Target, a VanZ family protein from a Verrucomicrobiales bacterium: MLKRSRFWAVLVGIWAVTLWFLSERQHVMTGPEIPHMDKVLHAGYFTLGSAAFYSMLRWSLRRFSPVALLWGTLLFAAGVGALDEFHQSFVPGRSGNDLGDWLADLTGGVIGLTVGRKLAGWLNRRSPAGGGR

Starting design, a 66-residue minibinder: EEELARIIIRIFILHFLLQVTYQDIQEVRHQGGPGSPERIRRLRRRFRRILRRLIRAIRRFIRILA

Modelled complex:
């Protein structure tokens, strides 16, 4: 299951749809309930999406180079984060193009890349010789 | 591996619920009105419960990878 690109692709798809709905739900802005929690939630969310995106590419039948995995995942996080900020500029009561939120998304992207790489290493070590295809 | 897959799915779900709950708190804080303190207290309890479950799931994930 975890070595299957389809499993991760489904998670990425659900993640993207959920991101859209979460952005649409926030129609009115108030001060933060907990200081900087918005940044933490953004970073955490993009950690999940980036780890899933990395894993989707890592276990793809198309073999991606280590450089392609790194930049593909980072560009995914940076691009989707930028699109989410742009989308938020159309939501009443939200400010779009917030650099701090985008930087939190990118931070999540880096962490997610690292998580994905560690998971891939673990899966390879735990597979008996010849397993995992 | 199957256990790890379930933990991963659980983390996704818990994070989603955490964000929804946080947004609900912010919405009630903005609206105000009668009954808001009670609703906020219930939502804050739910937020803490979900956060605790999420942290526990993340810790289990990390332990398995160790």
């Amino acid at each position: 299951m975890l070595k299957r690109s389809r499993f991760w692709a489904v998670l990425v798809g659900i993640w993207a749809v959920t991101l859209w709905f979460l952005s649409e739900r926030q129609h009115v802005m108030t001060g933060p309930e907990i200081p900087h929690m918005d940044k933490v939630l953004h970073a955490g969310y993009f950690t999940l999406g980036s780890a899933a995106f990395y894993s989707m590419l890592r276990w793809s039948l198309r073999r991606f180079s280590p450089v392609a995995l790194l930049w593909g995942t980072l560009l995914f996080a940076a691009g989707v984060g930028a699109l989410d900020e742009f989308h938020q500029s159309f939501v009443p009561g939200r400010s779009g193009n917030d650099l701090g939120d985008w930087l939190a998304d990118l931070t999540g992207g880096v962490i997610g890349l690292t998580v994905g790489r560690k998971l891939a290493g673990w899966l390879n070590r735990r597979s008996p010789a010849g397993g995992g295809r | 591996e199957e256990e790890l897959a379930r933990i991963i799915i659980r983390i996704f779900i818990l994070h989603f619920l955490l964000q929804v709950t946080y947004q609900d708190i912010q919405e009630v804080r903005h609206q105000g009105g009668p009954g808001s303190p009670e609703r906020i207290r219930r939502l804050r309890r739910r937020f803490r419960r979900i956060l605790r479950r999420l942290i526990r799931a993340i810790r289990r994930f990390i332990r398995i990878l160790a």

The site is a largely hydrophobic stretch of the target's helices, including Leu22, Leu41, Tyr45, Leu48 and Trp122. Around it lie the target's N-terminus, the positively charged Arg25 and Arg126, and a loop carrying Glu33. The binder makes most of its contacts through its first helix, with support from its second.

Every structure and binding outcome here is computed, not measured. Each variant is built on the current lead and compared with it. Mutated residues are always the binder's, and the partners they touch are the target's.

What happens to binding with Ala5→Ile/Gln23→Lys? Ala5 rests against Leu2, and Gln23 hydrogen-bonds to Arg25 and the Leu22 backbone. Predicted binding stays about level, so the starting design remains the lead. Ile5 reaches Met1 and Phe7 as well, while Lys23 stays in contact but loses the hydrogen bonds. Gain and loss may cancel.

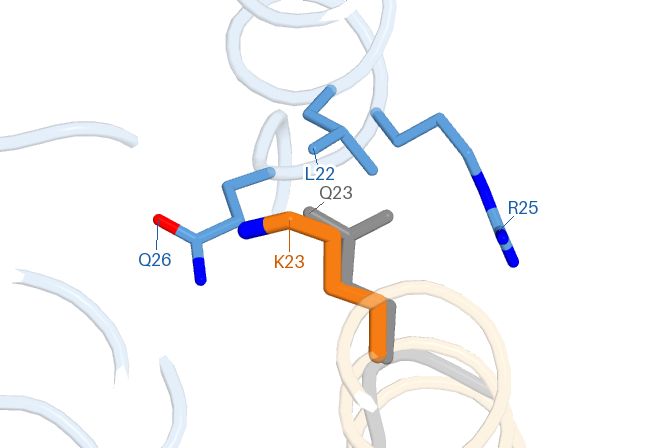
Gln23→Lys beside Leu22, Arg25 and Gln26, with the old side chain in gray, the new one in orange and the target's residues in blue. The close-ups each come from a single predicted structure, whose polar contacts are dashed; some don't hold up in repeat predictions, and the text doesn't count them.

How would you describe the impact of Glu1→Asp, at the binder's tip, where glutamate touches Leu2 and Leu123? Positive, most likely, and this becomes the current lead. Asp1 only grazes Leu2, Trp122, Leu123 and Arg126. These light contacts don't explain the gain, though an acid near Arg126 is chemically sensible.

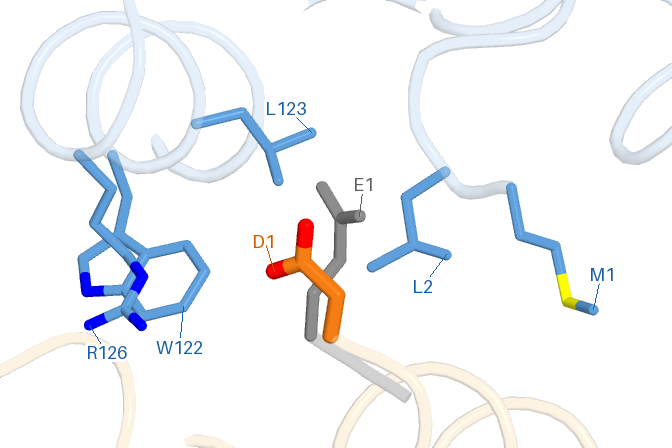
Glu1→Asp among the target's Met1, Leu2, Trp122, Leu123 and Arg126.

Is the design predicted to bind better or worse after Phe12→Tyr/Arg44→Phe? Phe12 sits against Leu11, Trp15 and Leu48, while Arg44, on the second helix, forms a salt bridge with Glu33. Worse, the prediction says. Tyr12 loses Leu11, and Phe44 touches Glu33 and Ile34 with no charge to offer. The binder's Tyr22 also lets go of that loop. Either mutation could be responsible.

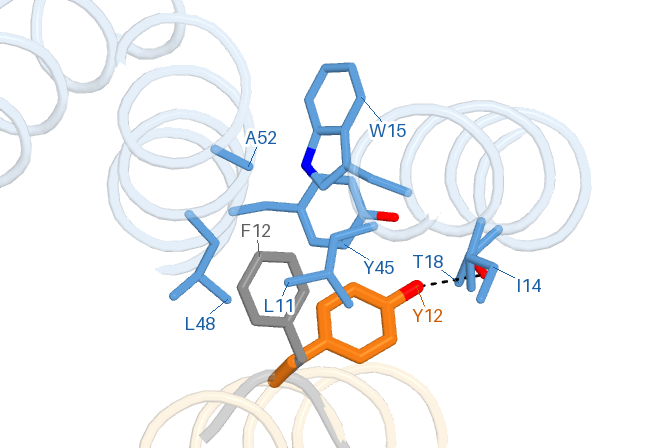
Phe12→Tyr near the target's Leu11, Trp15 and Leu48.

What does His15→Phe/Gln19→Glu/His30→Gln do? In the first helix, His15 meets Leu41, Gly44, Tyr45 and Leu48 and hydrogen-bonds to the Tyr45 backbone. Gln19 touches Leu22 and Leu41, and His30 brushes Thr30. Predicted binding stays roughly level. Phe15 and Glu19 keep the same neighbors, and Gln30 meets Val28. The histidine's hydrogen bond is gone, which suggests it is dispensable.

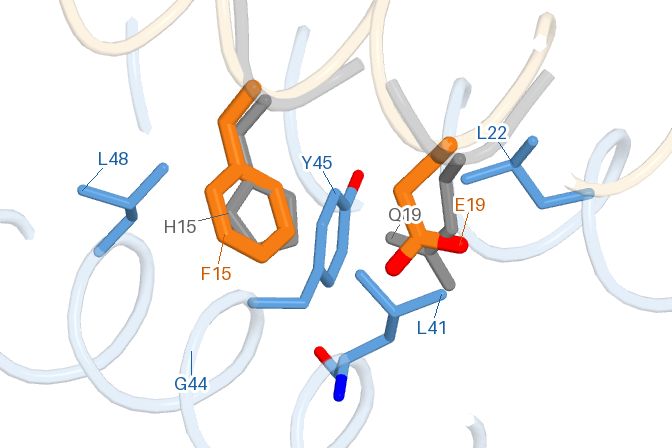
His15→Phe/Gln19→Glu with the target's Leu22, Leu41, Gly44, Tyr45 and Leu48.

How much difference does Ala5→Gly/Arg29→Pro make? Ala5 touches Leu2, while Arg29 lies along Thr30, hydrogen-bonds to the Gly31 backbone and pairs with Glu33. Very little, most likely. Gly5 skims Met1 and Leu2, Pro29 simply leans on Gly31, and the binder's Tyr22 loses its loop bonds. The contacts don't explain why so much can go at no apparent cost.

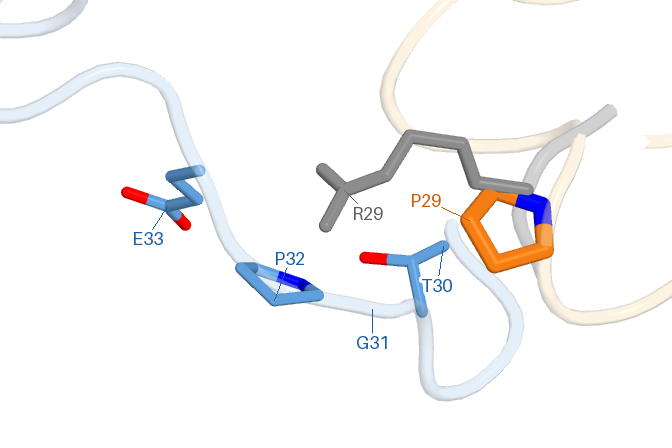
Arg29→Pro beside the target's loop from Thr30 to Glu33.

Is predicted binding better or worse after Leu18→Met/Phe61→Leu, where Leu18 contacts Leu41 and Phe61, on the second helix, contacts Val115? Neither, it should be similar. Met18 only just reaches Leu41, and Leu61 has no lasting partner. Neither original contact seems essential.

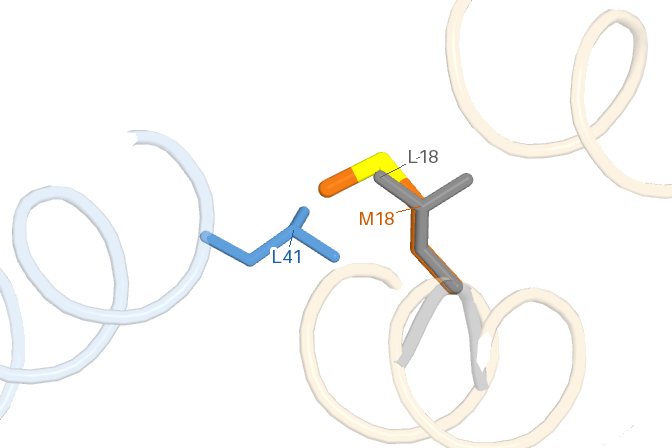
Leu18→Met next to the target's Leu41.

What happens when the binder carries His15→Gln/Gln19→Asn? His15 still lies against Leu41, Gly44, Tyr45 and Leu48, and Gln19 against Leu22 and Leu41. Binding is predicted to improve, making this the current lead. Gln15 keeps Gly44, Tyr45 and Leu48, Asn19 keeps both leucines, and the binder's Phe61 picks up Leu119. A flexible side chain beside a shortened one may let the helix settle more comfortably, but neither earns the credit alone.

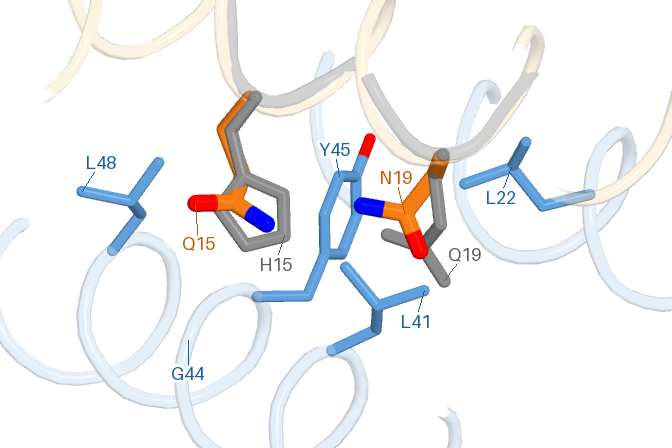
His15→Gln/Gln19→Asn facing the target's Leu22, Leu41, Gly44, Tyr45 and Leu48.

What is the impact of Val20→Leu/Arg29→Lys? Val20 just brushes Leu22 and Arg25, and Arg29 bonds to Gly31 and Glu33. Negligible, most likely. Leu20 fits more closely against its neighbors, and Lys29 preserves both the backbone hydrogen bond and the salt bridge, as another long, positive side chain might be expected to.

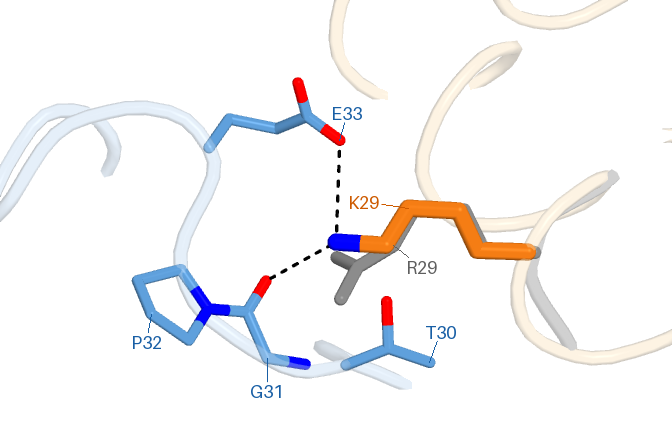
Arg29→Lys by the target's Thr30, Gly31, Pro32 and Glu33.

Would Ala5→Glu/Ile11→Leu help or hurt, given that Ala5 touches Leu2 and Ile11 touches Leu48? It is predicted to help, and the variant takes over as the current lead. Glu5 spreads across Met1, Leu2 and Phe7, while Leu11 stays on Leu48. Isoleucine at position 5 had the same reach in a variant with no net gain, so reach alone is an unlikely explanation. Both new residues suit helices well, which may contribute.

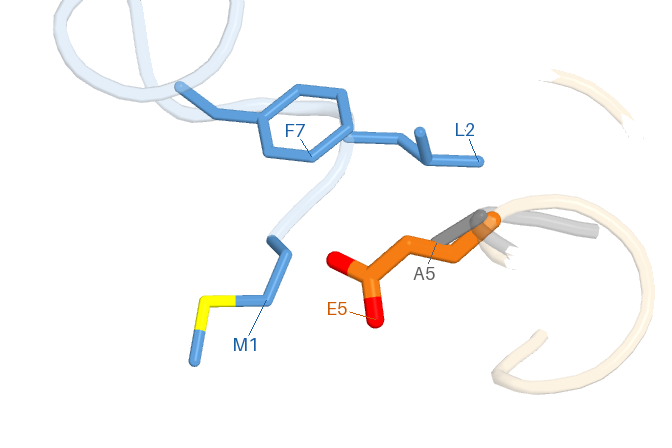
Ala5→Glu against the target's Met1, Leu2 and Phe7.

What becomes of binding with Asp1→Glu/Leu65→Ile? In the current lead, Asp1 forms a salt bridge with Arg126, and Leu65, near the binder's other end, rests on Leu119 and Trp122. Predicted binding deteriorates sharply. Glu1 abandons Arg126 to hydrogen-bond with the backbone of Met1 and Leu2, and Ile65 retains only Trp122. Both mutations thus loosen the hold on the same target helix, a plausible cause.

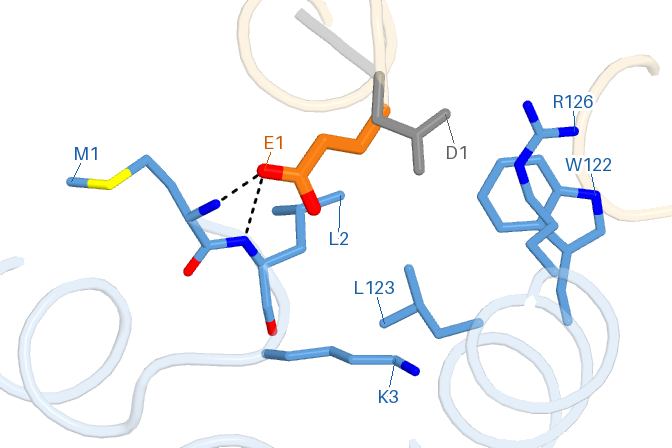
Asp1→Glu near the target's Met1, Leu2 and Arg126.

How would you rate Gln15→Leu/Tyr22→Ile? Gln15 touches Gly44, Tyr45 and Leu48. Tyr22, further along the first helix, contacts Glu33, Met37 and Leu41 and hydrogen-bonds to the backbone of Glu33 and Ile34. Negative, most likely. Leu15 keeps the same partners, but Ile22 loses Met37 and has no hydroxyl to bond with. That makes position 22 the likelier culprit, though the mutations aren't tested apart.

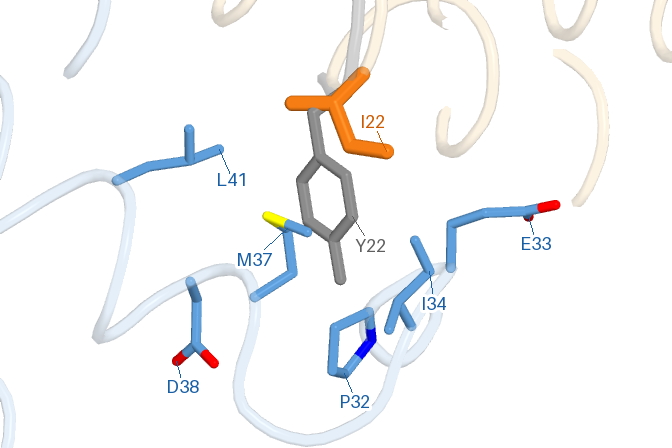
Tyr22→Ile among the target's Glu33, Ile34, Met37 and Leu41.

Does the design gain or lose from Gln15→Ala/Asn19→Leu, where Gln15 spans Gly44, Tyr45 and Leu48, and Asn19 meets Leu22 and Leu41? It loses, according to the prediction. Leu19 adds Tyr45, but Ala15 touches only that tyrosine, and the binder's Leu11 and Leu18 lose their partners. Moving bulk from position 15 to 19 may unseat the helix.

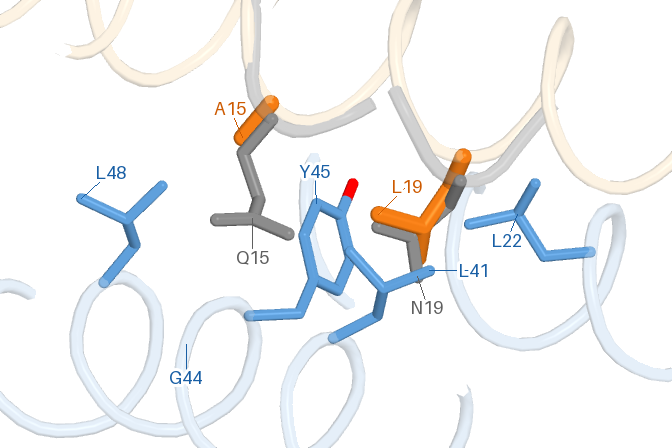
Gln15→Ala/Asn19→Leu with the target's Leu22, Leu41, Gly44, Tyr45 and Leu48.

What happens with Glu5→Gln/Phe12→Gln? Glu5 covers Met1, Leu2 and Phe7, and Phe12 covers Leu11, Trp15 and Leu48. Binding is expected to hold steady. Gln5 keeps its neighbors, so the charge there seems unnecessary. Gln12 trades the ring's contacts for a hydrogen bond to the target's Leu11 backbone, which may compensate.

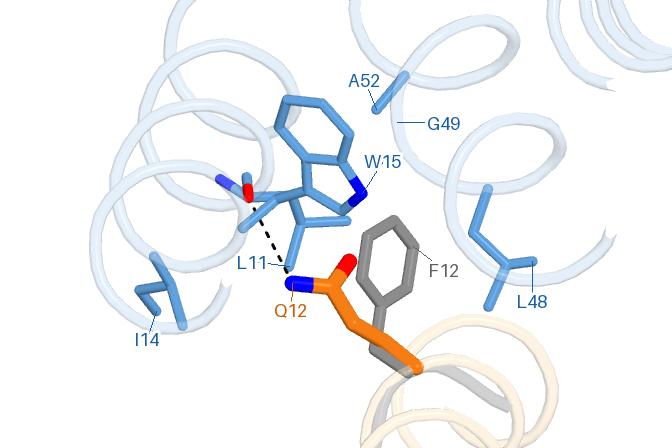
Phe12→Gln beside the target's Leu11, Trp15 and Leu48.

What is the effect of Glu5→Gln/Phe12→His/Glu27→Asp? Glu5 and Phe12 start from those same contacts, and Glu27 hydrogen-bonds to the target's His27. Negligible, most likely. Gln5 again keeps its partners, His12 holds Leu11 and Leu48, and Asp27 forms a salt bridge with Arg25. Position 12 appears to tolerate some polar residues despite its greasy surroundings.

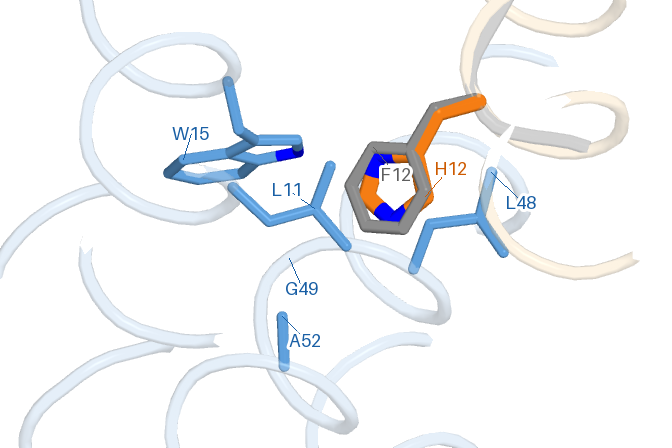
Phe12→His near the target's Leu11, Trp15 and Leu48.

Would predicted binding be better or worse after Val20→Lys/Glu27→Met/Ser36→Ala? Val20 grazes Phe21, Leu22 and Arg25, Glu27 bonds to His27, and Ser36, on the second helix, has no stable target contact. Better, the prediction says, and this becomes the current lead. Lys20 lies along Phe21 and Arg25, with a backbone hydrogen bond to the arginine. Met27 meets Val28, Ala36 stays clear, and the binder's Asn19 gains a hydrogen bond to the Leu41 backbone. Together these may outweigh having lysine's positive charge close to Arg25.

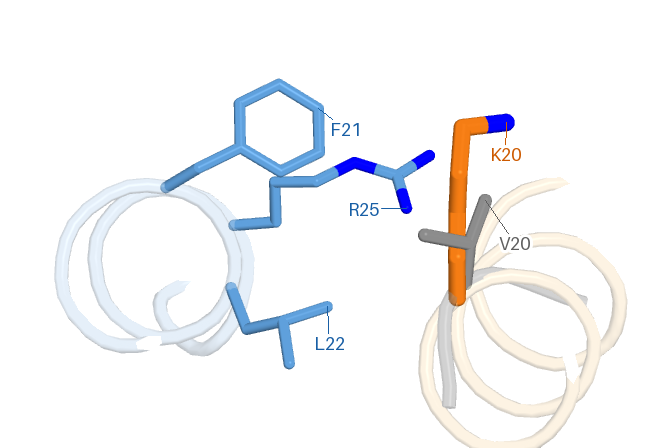
Val20→Lys alongside the target's Phe21, Leu22 and Arg25.

What does Asp1→Glu do by itself, with Asp1 paired to Arg126? Predicted binding falls steeply. Glu1 lies against Leu2, and the salt bridge disappears. This isolates a mutation that needs no help from Leu65→Ile to do harm. The charge is unchanged, so geometry is the likely issue: the shorter acid seems better placed for the arginine.

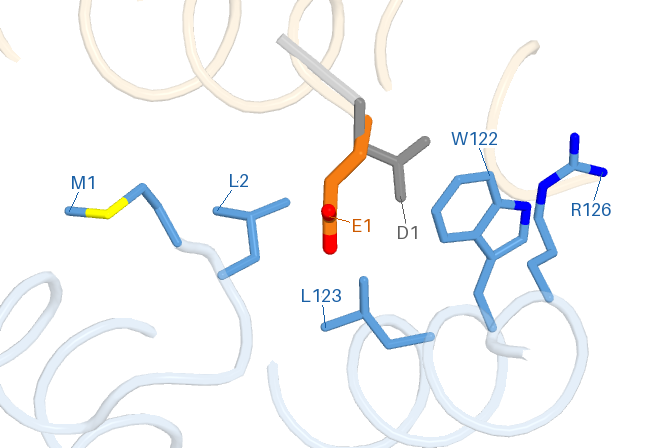
Asp1→Glu with the target's Leu2, Trp122, Leu123 and Arg126.

How would you describe the impact of Leu18→Tyr/Phe47→Met, where Leu18 touches Leu41 and Phe47, on the second helix, touches Met37? Negative, most likely. Tyr18 reaches both Met37 and Leu41, while Met47 drops out of contact. The binder's Asp1 salt bridge and Asn19 hydrogen bond vanish too, hinting that the redistributed bulk shifts the whole binder.

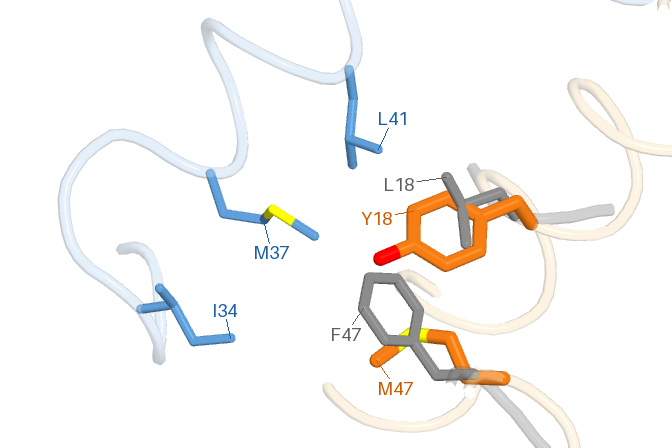
Leu18→Tyr/Phe47→Met around the target's Ile34, Met37 and Leu41.

Is the design better or worse off with Gln15→Ser/Ile25→Trp? Gln15 spans Gly44, Tyr45 and Leu48, and Ile25 sits against Glu33. Worse, by the prediction. Trp25 adds Ile34, but Ser15 keeps only Tyr45, and the binder's Leu11 again loses Leu48. The echo of Ala15 suggests that small residues underfill this spot, though the tryptophan may share the blame.

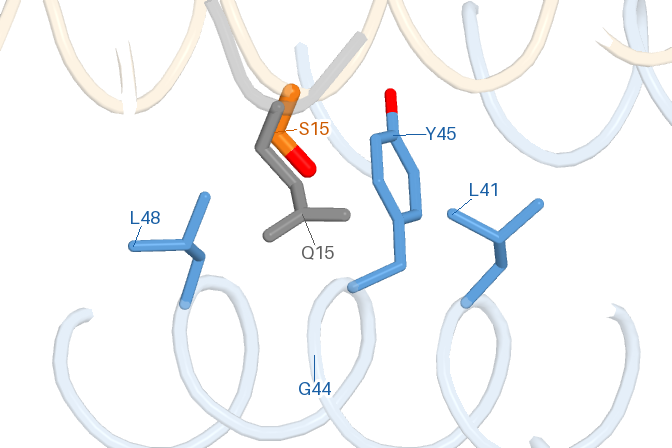
Gln15→Ser facing the target's Leu41, Gly44, Tyr45 and Leu48.

What happens with Arg44→Thr/Phe47→Tyr, where Arg44 pairs with Glu33 and Phe47 rests on Met37? Modelled binding deteriorates. Thr44 makes no lasting contact, Tyr47 only skims Met37 and Leu41, and the binder's Tyr22 and Ile25 both release Glu33. As with Phe44, removing the arginine accompanies a looser grip on the loop, so it may help organize this region.

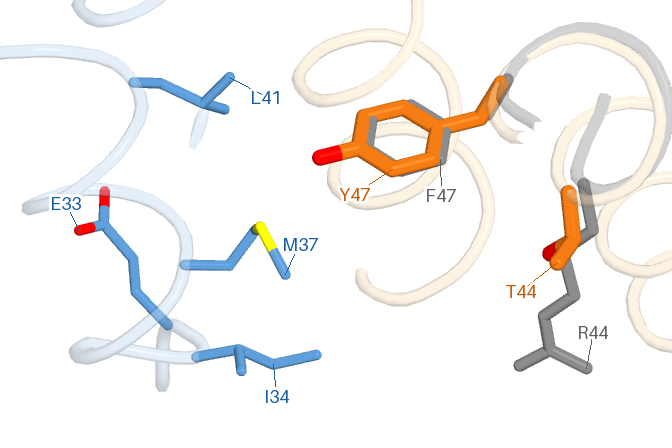
Arg44→Thr/Phe47→Tyr near the target's Glu33, Ile34, Met37 and Leu41.

The best design overall carries Glu1→Asp/Ala5→Glu/Ile11→Leu/His15→Gln/Gln19→Asn/Val20→Lys/Glu27→Met/Ser36→Ala. It is predicted to bind far better than the starting design, with a confidently modelled interface.

Final design: DEELERIIIRLFILQFLLNKTYQDIQMVRHQGGPGAPERIRRLRRRFRRILRRLIRAIRRFIRILA

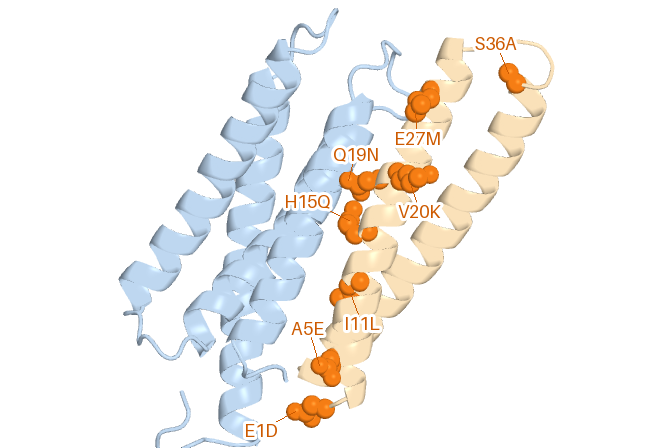
The whole final complex, with the target in pale blue, the binder in pale orange and the side chains that differ from the start as orange spheres.

So what does this target want? Most clearly, the predictions favor aspartate at binder position 1, within reach of the target's Arg126. Along the first helix they favor leucines at 11 and 18 against the target's Leu48 and Leu41, and a side chain at 15 long enough to span the target's Gly44, Tyr45 and Leu48, ideally glutamine paired with Asn19. Lys20 and Met27 do well together with Ala36, although their shares are unresolved.

Around the target's Glu33 and Met37, the predictions favor keeping the binder's Tyr22, Arg44 and Phe47, and against the target's Trp122 they favor keeping Leu65. Binder positions 5, 12, 29 and 61 look more forgiving. Above all, they argue against glutamate at position 1. Tiny residues at 15 and replacements at 22, 44 or 47 also look unfavorable, though that evidence comes only from combined mutations.